Recognition of a YbaB/EbfC family protein by a two-helix minibinder

A tryptophan stands among leucines and alanines on a helical stretch near the N-terminus of the target, a YbaB/EbfC DNA-binding family protein from Pseudonocardiaceae. A 63-residue minibinder is modelled against this surface. All structures and binding outcomes described here come from computation, and none has been measured.

Target sequence: MIDPDPAKAAEDLDKWAAGLEQRAQRYRELQQRMDATNASAASPDGSVRVTVDSNGVPTDIALSDRTRGAEPAALSGQIMAALHSAQAKLRQQVQTLVAATVPADDEPARNLVAQYQQRFPHEVVEPDTGHEVHQEMRIGRVEDDVPPPPPPPSRPPRQAADGNDPDDGWEDRSFLR

Starting binder: SNPRFLKLKYYFVKETLEIVKPYLEFVRRLIGDGDDDDDEEAAEALLRLLIKILKIIEKIINQ

Folding the sequences together gives this model.
């Protein structure tokens, strides 16, 4: 609601207009950065790499020599998986770029991010050859580790039935107790 | 030419014009009803600000 005092109304509009100019500047910066953005991903078996532009349109599809004897349906699946993964990376890059460039409460920018989320809903799928889903603990921090993360054994315990061993091993993981 | 960025510009312009419209009406009433020097001075300041805002909108549309 506009202040009925005309001098206060002018002061309020002046403050708002200064903020509007800053928003417009941030949108120019965002547009420039988005226009420069692209993303690339490899297929799950690593045989294909797809690159997309800032609109998610593929601009390069690179096939390795491993595709020479590939069954056509399998190759098509790898290409589509790489495309979807590249688009998911693009979505993540746009989210990060928007967060770094405009305030979190900027509604037009939130709508922009939502459009990328709606258009590219796929998950990033890393190639099988070694991207860990967990962060590597290089620690740095050194996280304590439990290192070797022991795979959970899915074993039916044939032992005493009390299942009393986590242990104790014990488990430190407690959580809560 | 990024169509998603065009939508961002559209929402920015629409939101801005919704704020501007009541100020245009306020200035119109101030010019018509106000007859002292302080009201005239405030109306001029508001008009300059409104023109500045419309130029910001024009720059966004044209970039």
């Amino acid at each position: 609601m506009i202040d009925p005092d005309p001098a206060k109304a002018a002061e309020d509009l002046d403050k708002w207009a200064a903020g509007l100019e800053q928003r417009a500047q941030r949108y120019r910066e965002l547009q420039q950065r988005m226009d420069a953005t692209n993303a690339s991903a490899a297929s799950p078996d690593g045989s294909v790499r797809v690159t997309v532009d800032s609109n998610g349109v593929p601009t390069d599809i690179a096939l390795s020599d491993r595709t020479r004897g590939a069954e056509p349906a399998a190759l098509s699946g790898q290409i589509m998986a790489a495309l979807h993964s590249a688009q998911a990376k693009l979505r993540q890059q746009v989210q990060t770029l928007v967060a770094a460039t405009v305030p979190a409460d900027d509604e037009p920018a939130r709508n922009l991010v939502a459009q990328y989320q709606q258009r590219f809903p796929h998950e990033v799928v890393e190639p099988d050859t070694g991207h860990e889903v967990h962060q590597e603990m290089r620690i740095g921090r050194v996280e304590d580790d439990v290192p070797p993360p022991p795979p959970p054994p899915s074993r039916p315990p044939r032992q005493a039935a009390d299942g009393n061993d986590p242990d104790d091993g014990w488990e430190d993981r407690s959580f809560l107790r | 030419s990024n169509p998603r960025f065009l939508k961002l510009k559209y929402y920015f312009v629409k939101e801005t014009l919704e704020i501007v419209k009541p100020y245009l009406e306020f200035v119109r009433r101030l010019i018509g009803d106000g007859d002292d020097d302080d009201d005239e001075e405030a109306a001029e300041a508001l008009l300059r600000l409104l023109i500045k805002i419309l130029k910001i909108i024009e720059k966004i549309i044209n970039q």

The binder's first helix runs past target Trp16, Leu20 and Tyr27, and its second lies along target Leu13 and Ala17. Each round makes two mutations in the reference, the best binder so far, so their separate effects can only be inferred.

1. Phe12Tyr with Leu46Phe makes predicted binding much weaker. Tyr12 keeps its contacts with target Leu20, Arg23 and Tyr27, adds Ala24, and hydrogen-bonds to the Leu20 backbone. Phe46, in the second helix, spreads from target Ala10 and Leu13 onto Pro6 and Ala9, while binder Tyr23, Ala42 and Leu50 lose contacts there. The larger ring may crowd its neighbours.

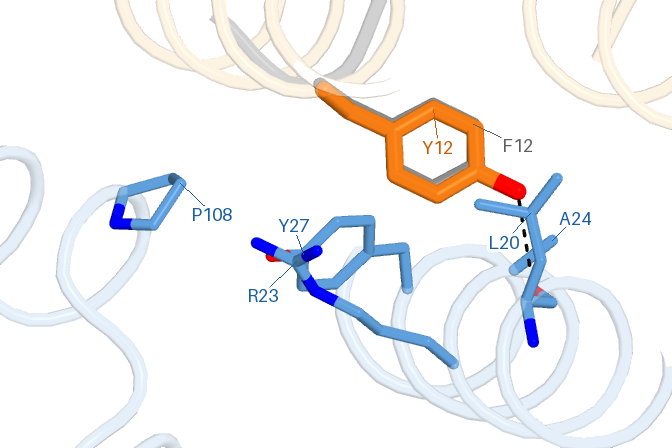
Phe12Tyr beside target Leu20, Arg23, Ala24 and Tyr27, with the old side chain gray, the new one orange and target residues blue. In every panel, a dashed line is a polar contact in that particular model; a bond that most other predictions lack is treated as absent in the text.

2. Predicted binding is stronger with Phe5Met and Leu49Ile. Met5, early in the first helix, retains target Leu30, Gln31 and Met34 but releases Tyr27. Ile49 lies against target Leu13 and Asp14, as leucine did. Binder Arg4 gains target Leu112 and binder Phe12 gains Ala24, so the flexible methionine may let the helix settle more closely. This design becomes the reference.

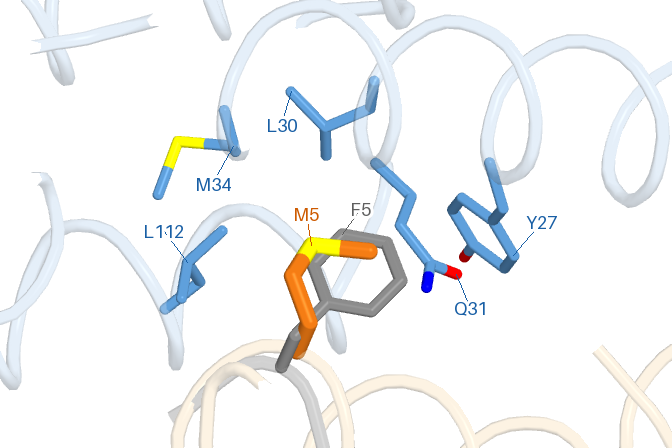
Phe5Met among target Tyr27, Leu30, Gln31, Met34 and Leu112.

3. Ser1Leu and Thr16Phe give weaker predicted binding. The terminal serine only grazed the target, and leucine finds no lasting partner. Binder Thr16 rested against target Trp16 and Leu20, whereas Phe16 merely brushes the tryptophan. The ring is probably too large for this space in the middle of the interface.

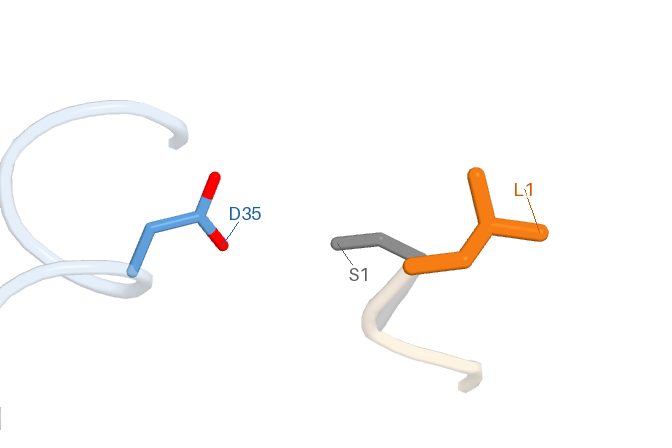
Ser1Leu near target Asp35.

4. With Asn2Thr and Arg4Ile, predicted binding weakens. Binder Asn2 hydrogen-bonded to target Ser54, Asn55 and Tyr116; the shorter threonine simply touches Asn55. Ile4 keeps target Leu112 and Tyr116, loses Gln115, and packs against Arg119, removing a pairing of like charges. That relief apparently cannot offset the lost polar network.

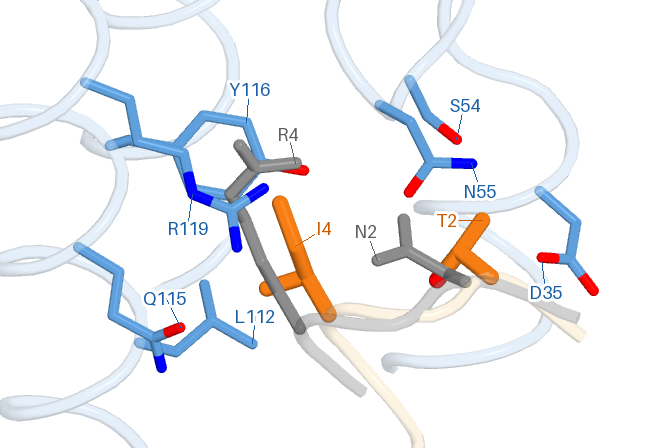
Asn2Thr and Arg4Ile with target Ser54, Asn55, Leu112, Gln115, Tyr116 and Arg119.

5. Phe12Tyr returns with Ile56Glu, and predicted binding is far weaker. The binder adopts another pose, in which neither residue holds the target. Binder Ile56 had lain against target Leu20 and Glu21, so a glutamate there would put charge beside both a hydrophobic side chain and another acid, a plausible cause of the shift.

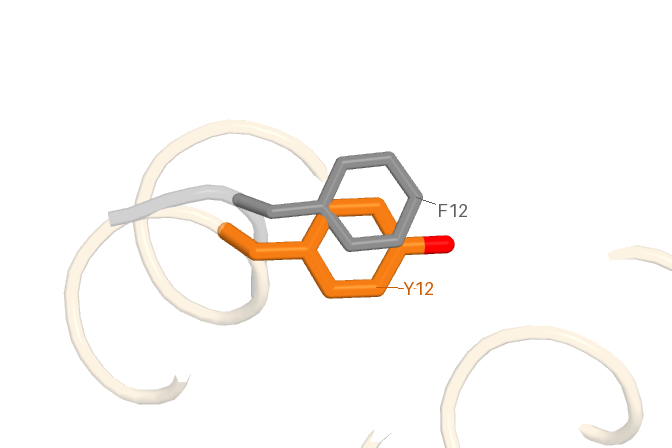
Phe12Tyr, with the reference binder superimposed on the new pose.

6. Pairing Phe12Tyr with Phe26Ser yields weaker predicted binding. Tyr12 again hydrogen-bonds to the backbone of target Leu20. Binder Phe26 covered target Ile2, Pro4, Pro6 and Ala9, while serine scarcely reaches Ile2, presumably leaving that nonpolar patch exposed. Every design with Tyr12 has fared poorly, though always with a second mutation that could be responsible.

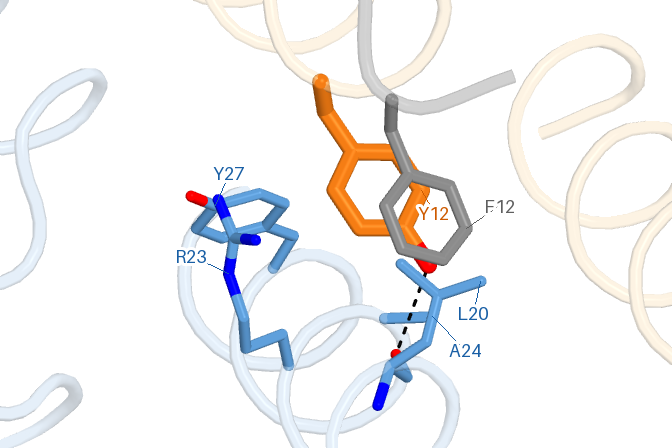
Phe12Tyr against target Leu20, Arg23, Ala24 and Tyr27.

7. Predicted binding becomes much weaker on introducing Leu8His and Ile53Met. His8 keeps target Tyr27 and Pro108 and hydrogen-bonds to the Ala109 backbone, but loses Leu112. Met53 keeps target Leu13, Ala17 and Leu20, but loses Trp16. A polar ring in a nonpolar recess and the retreat from the tryptophan may both be costly.

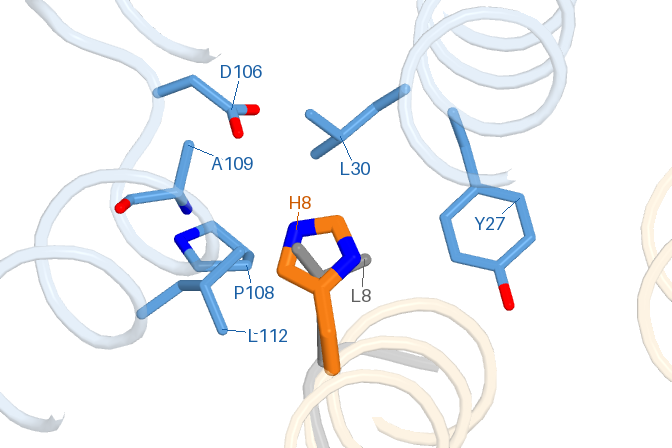
Leu8His among target Tyr27, Leu30, Pro108, Ala109 and Leu112.

8. Lys7Ala and Ile49Val leave predicted binding about the same. Binder Lys7 hardly touched target Gln115, and alanine instead meets Trp170, near the target's C-terminus. Valine preserves the contacts with target Leu13 and Asp14, suggesting that a smaller branched side chain suffices. The reference is retained.

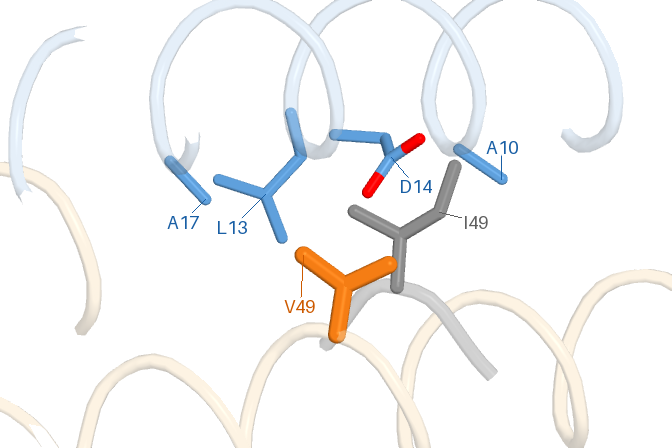
Ile49Val beside target Ala10, Leu13, Asp14 and Ala17.

9. Ser1Asp with Leu50Val also makes little difference to predicted binding. Asp1 sits near the like charge of target Asp35, and Val50 largely withdraws from target Leu13. Both binder positions seem peripheral enough to absorb these changes, and neither mutation is kept.

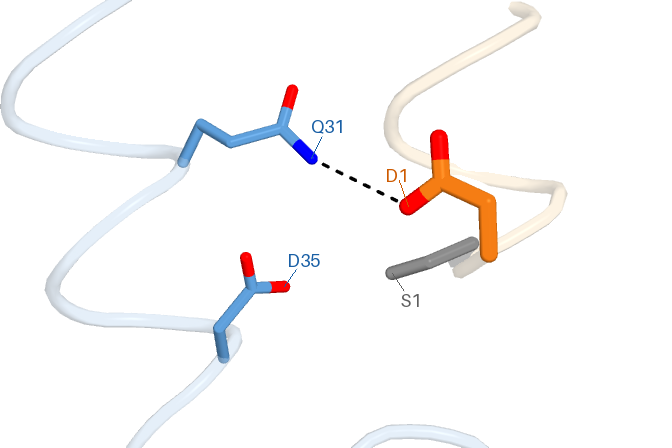
Ser1Asp near target Gln31 and Asp35.

10. After Phe12Glu and Pro22Gly, predicted binding is far weaker. The pose changes, and neither new residue has a stable target contact. Binder Pro22 had only skimmed target Ile2, whereas Phe12 filled the space among target Leu20, Arg23, Ala24 and Tyr27. Replacing that ring with a charge is the likelier cause, although glycine may also loosen the helix.

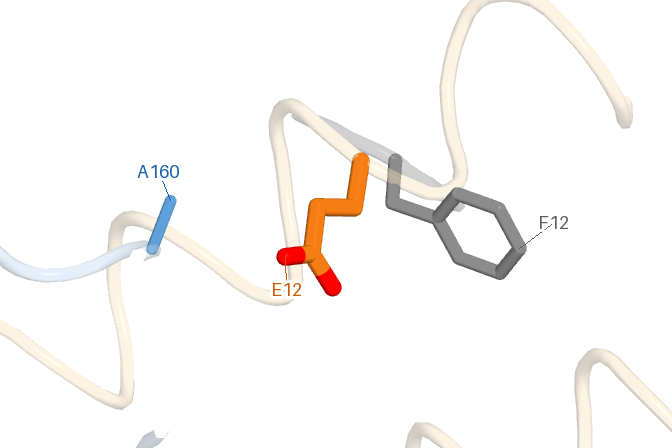
Phe12Glu and target Ala160, with the reference binder superimposed on the new pose.

11. Leu30Ile and Ile60Arg weaken predicted binding. Binder Ile30 still meets target Pro6. Arg60, near the end of the second helix, exchanges target Ala24 for Tyr27 and a hydrogen bond to Gln31. Binder Lys9 loses its own bond to Gln31, and Leu8 loses target Leu112, so the arginine may disturb more than it adds.

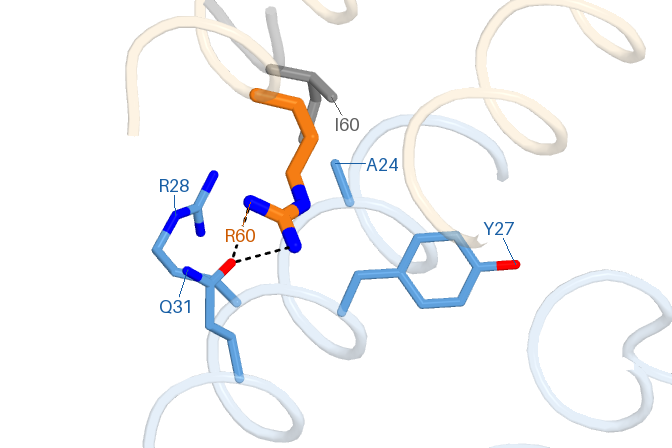
Ile60Arg with target Ala24, Tyr27, Arg28 and Gln31, the reference binder superimposed on the new pose.

12. Pro3Ile with Ile60Leu makes predicted binding stronger. Binder Pro3 barely reached target Asn55, but Ile3 forms a backbone hydrogen bond to it, perhaps because it has the amide hydrogen that proline lacks. Binder Ser1 and Asn2 also gain bonds to this target loop. Leu60 moves from target Ala24 onto Tyr27 and Arg28, offering them an uncharged surface. Both mutations enter the reference.

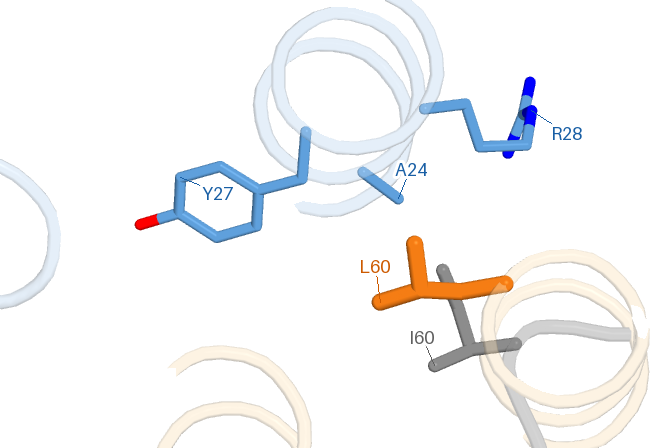
Ile60Leu beside target Ala24, Tyr27 and Arg28.

13. Predicted binding is essentially unchanged by Arg4Tyr and Leu46Ile. Tyr4 keeps target Leu112, Gln115 and Tyr116 and replaces the charge opposition with a hydrogen bond to Arg119, but gives up a bond to the Asn55 backbone. Ile46 keeps target Ala10 and loses Leu13. Gains and losses may cancel, and the reference stands.

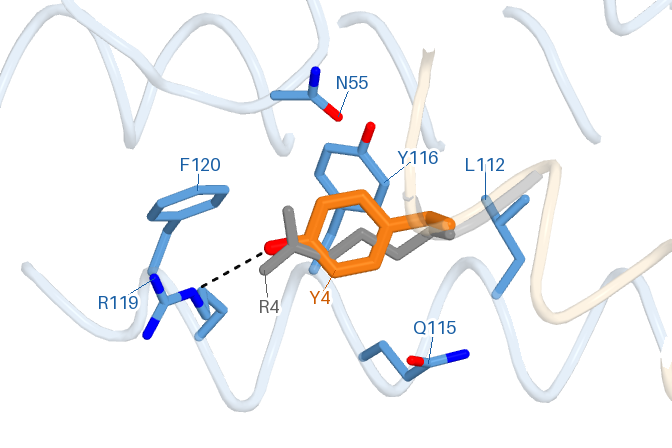
Arg4Tyr among target Asn55, Leu112, Gln115, Tyr116 and Arg119.

14. Tyr11Asp and Lys52Arg have no clear effect on predicted binding. Neither residue at binder position 11 engages the target steadily. Arg52 keeps the salt bridge to target Asp14, adds another to Glu21 and touches Ala17. Such exposed ion pairs may be worth little in competition with water. The pair is not adopted.

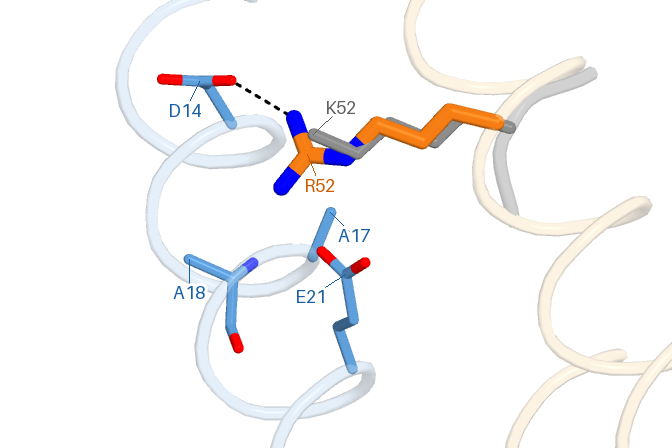
Lys52Arg with target Asp14, Ala17 and Glu21.

15. Weaker predicted binding follows Tyr23Val and Asp39Arg. The binder shifts pose, leaving both new residues without a steady partner. Binder Asp39 was only marginally in touch with target Pro6, but Tyr23 spanned target Ile2, Ala9 and Leu13. Valine is probably too short to bridge them.

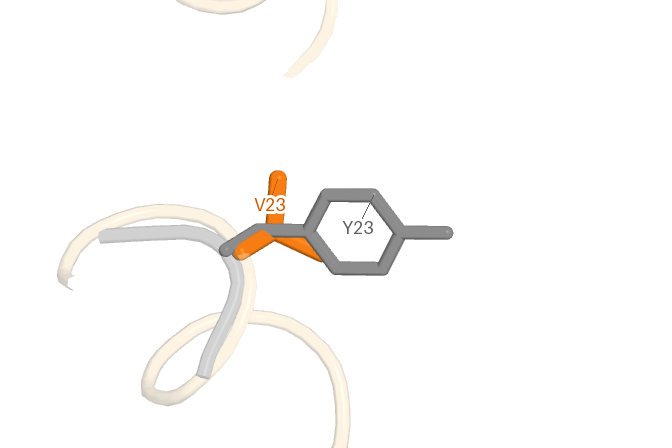
Tyr23Val, with the reference binder superimposed on the new pose.

16. With Ala45Arg and Leu46Ile, predicted binding holds roughly level. Arg45 lies against target Ala10, which alanine only brushed. Ile46 again releases target Leu13, and binder Ile49 and Ile56 lose target Ala10 and Leu20, respectively. Packing seems redistributed with no net benefit, so the reference remains.

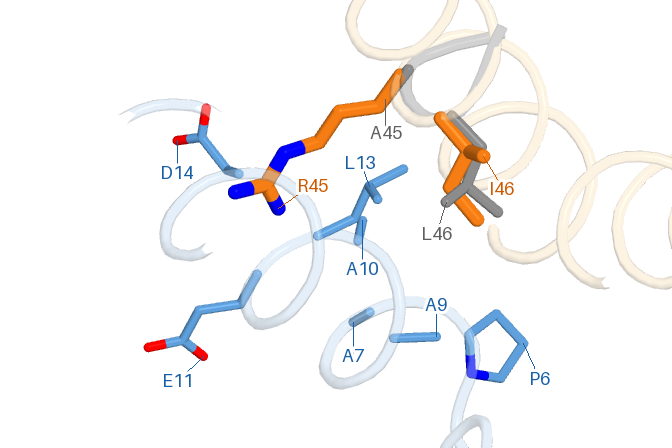
Ala45Arg and Leu46Ile along target Pro6, Ala9, Ala10, Leu13 and Asp14.

17. Ala45Arg combined with Lys52Arg leaves predicted binding much as it was. Arg45 again meets target Ala10, while Arg52 bridges to target Asp14 alone, as lysine did. The Glu21 bridge of round 14 does not recur, suggesting that it is easily lost. Neither mutation is carried forward.

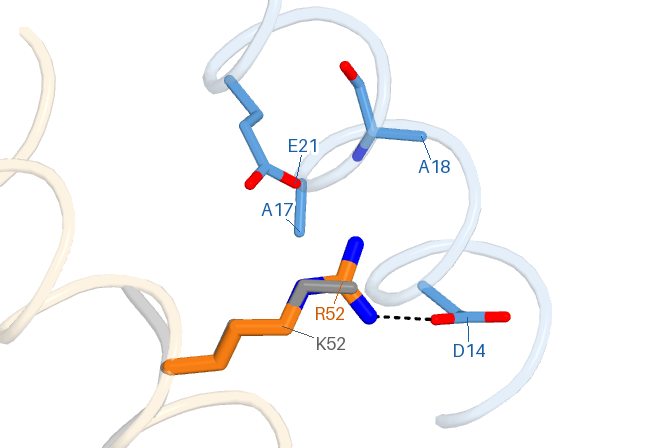
Lys52Arg near target Asp14, Ala17 and Glu21.

The best design is the one from round 12, carrying Pro3Ile, Phe5Met, Leu49Ile and Ile60Leu. Its interface is modelled with confidence, and its predicted binding is stronger than that of the starting binder.

Final binder: SNIRMLKLKYYFVKETLEIVKPYLEFVRRLIGDGDDDDDEEAAEALLRILIKILKIIEKLINQ

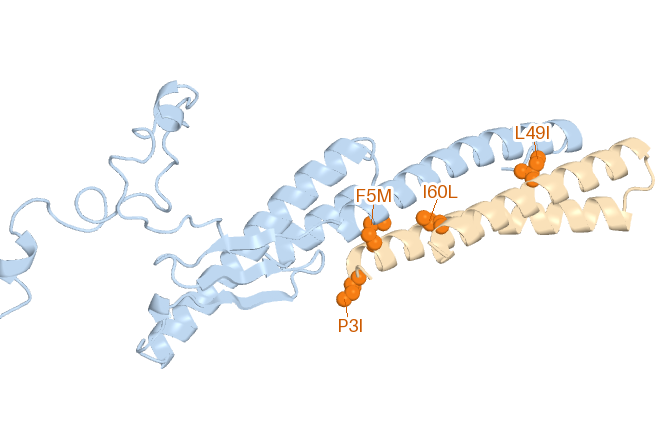
The final complex, with the target pale blue, the binder pale orange and the side chains that differ from the start as orange spheres.

The predictions favor a continuous nonpolar face fitted to the target's N-terminal region. Binder Phe12 sits among target Leu20, Arg23, Ala24 and Tyr27, and large aromatic residues at binder positions 23 and 26 cover the patch around target Ile2 and Ala9. Binder Leu8 reaches target Leu112, Thr16 and Ile53 fit against target Trp16, and Ile56 meets target Leu20. Methionine at binder position 5 and leucine at 60 accompany the gains, while position 49 accepts isoleucine or valine. At the binder's N-terminus, the predictions favor Asn2 and a non-proline residue at position 3, which hydrogen-bond to the target's Ser54–Asn55 loop.

With the caution that mutations were always paired, the predictions argue against charge at binder positions 12, 56 and 60, tyrosine at 12, histidine at 8, methionine at 53, bulky rings at 16 and 46, and small residues at 23 and 26. Binder positions 1, 7, 11, 45 and 50 appear more tolerant, and arginines at 45 and 52 bring no predicted advantage.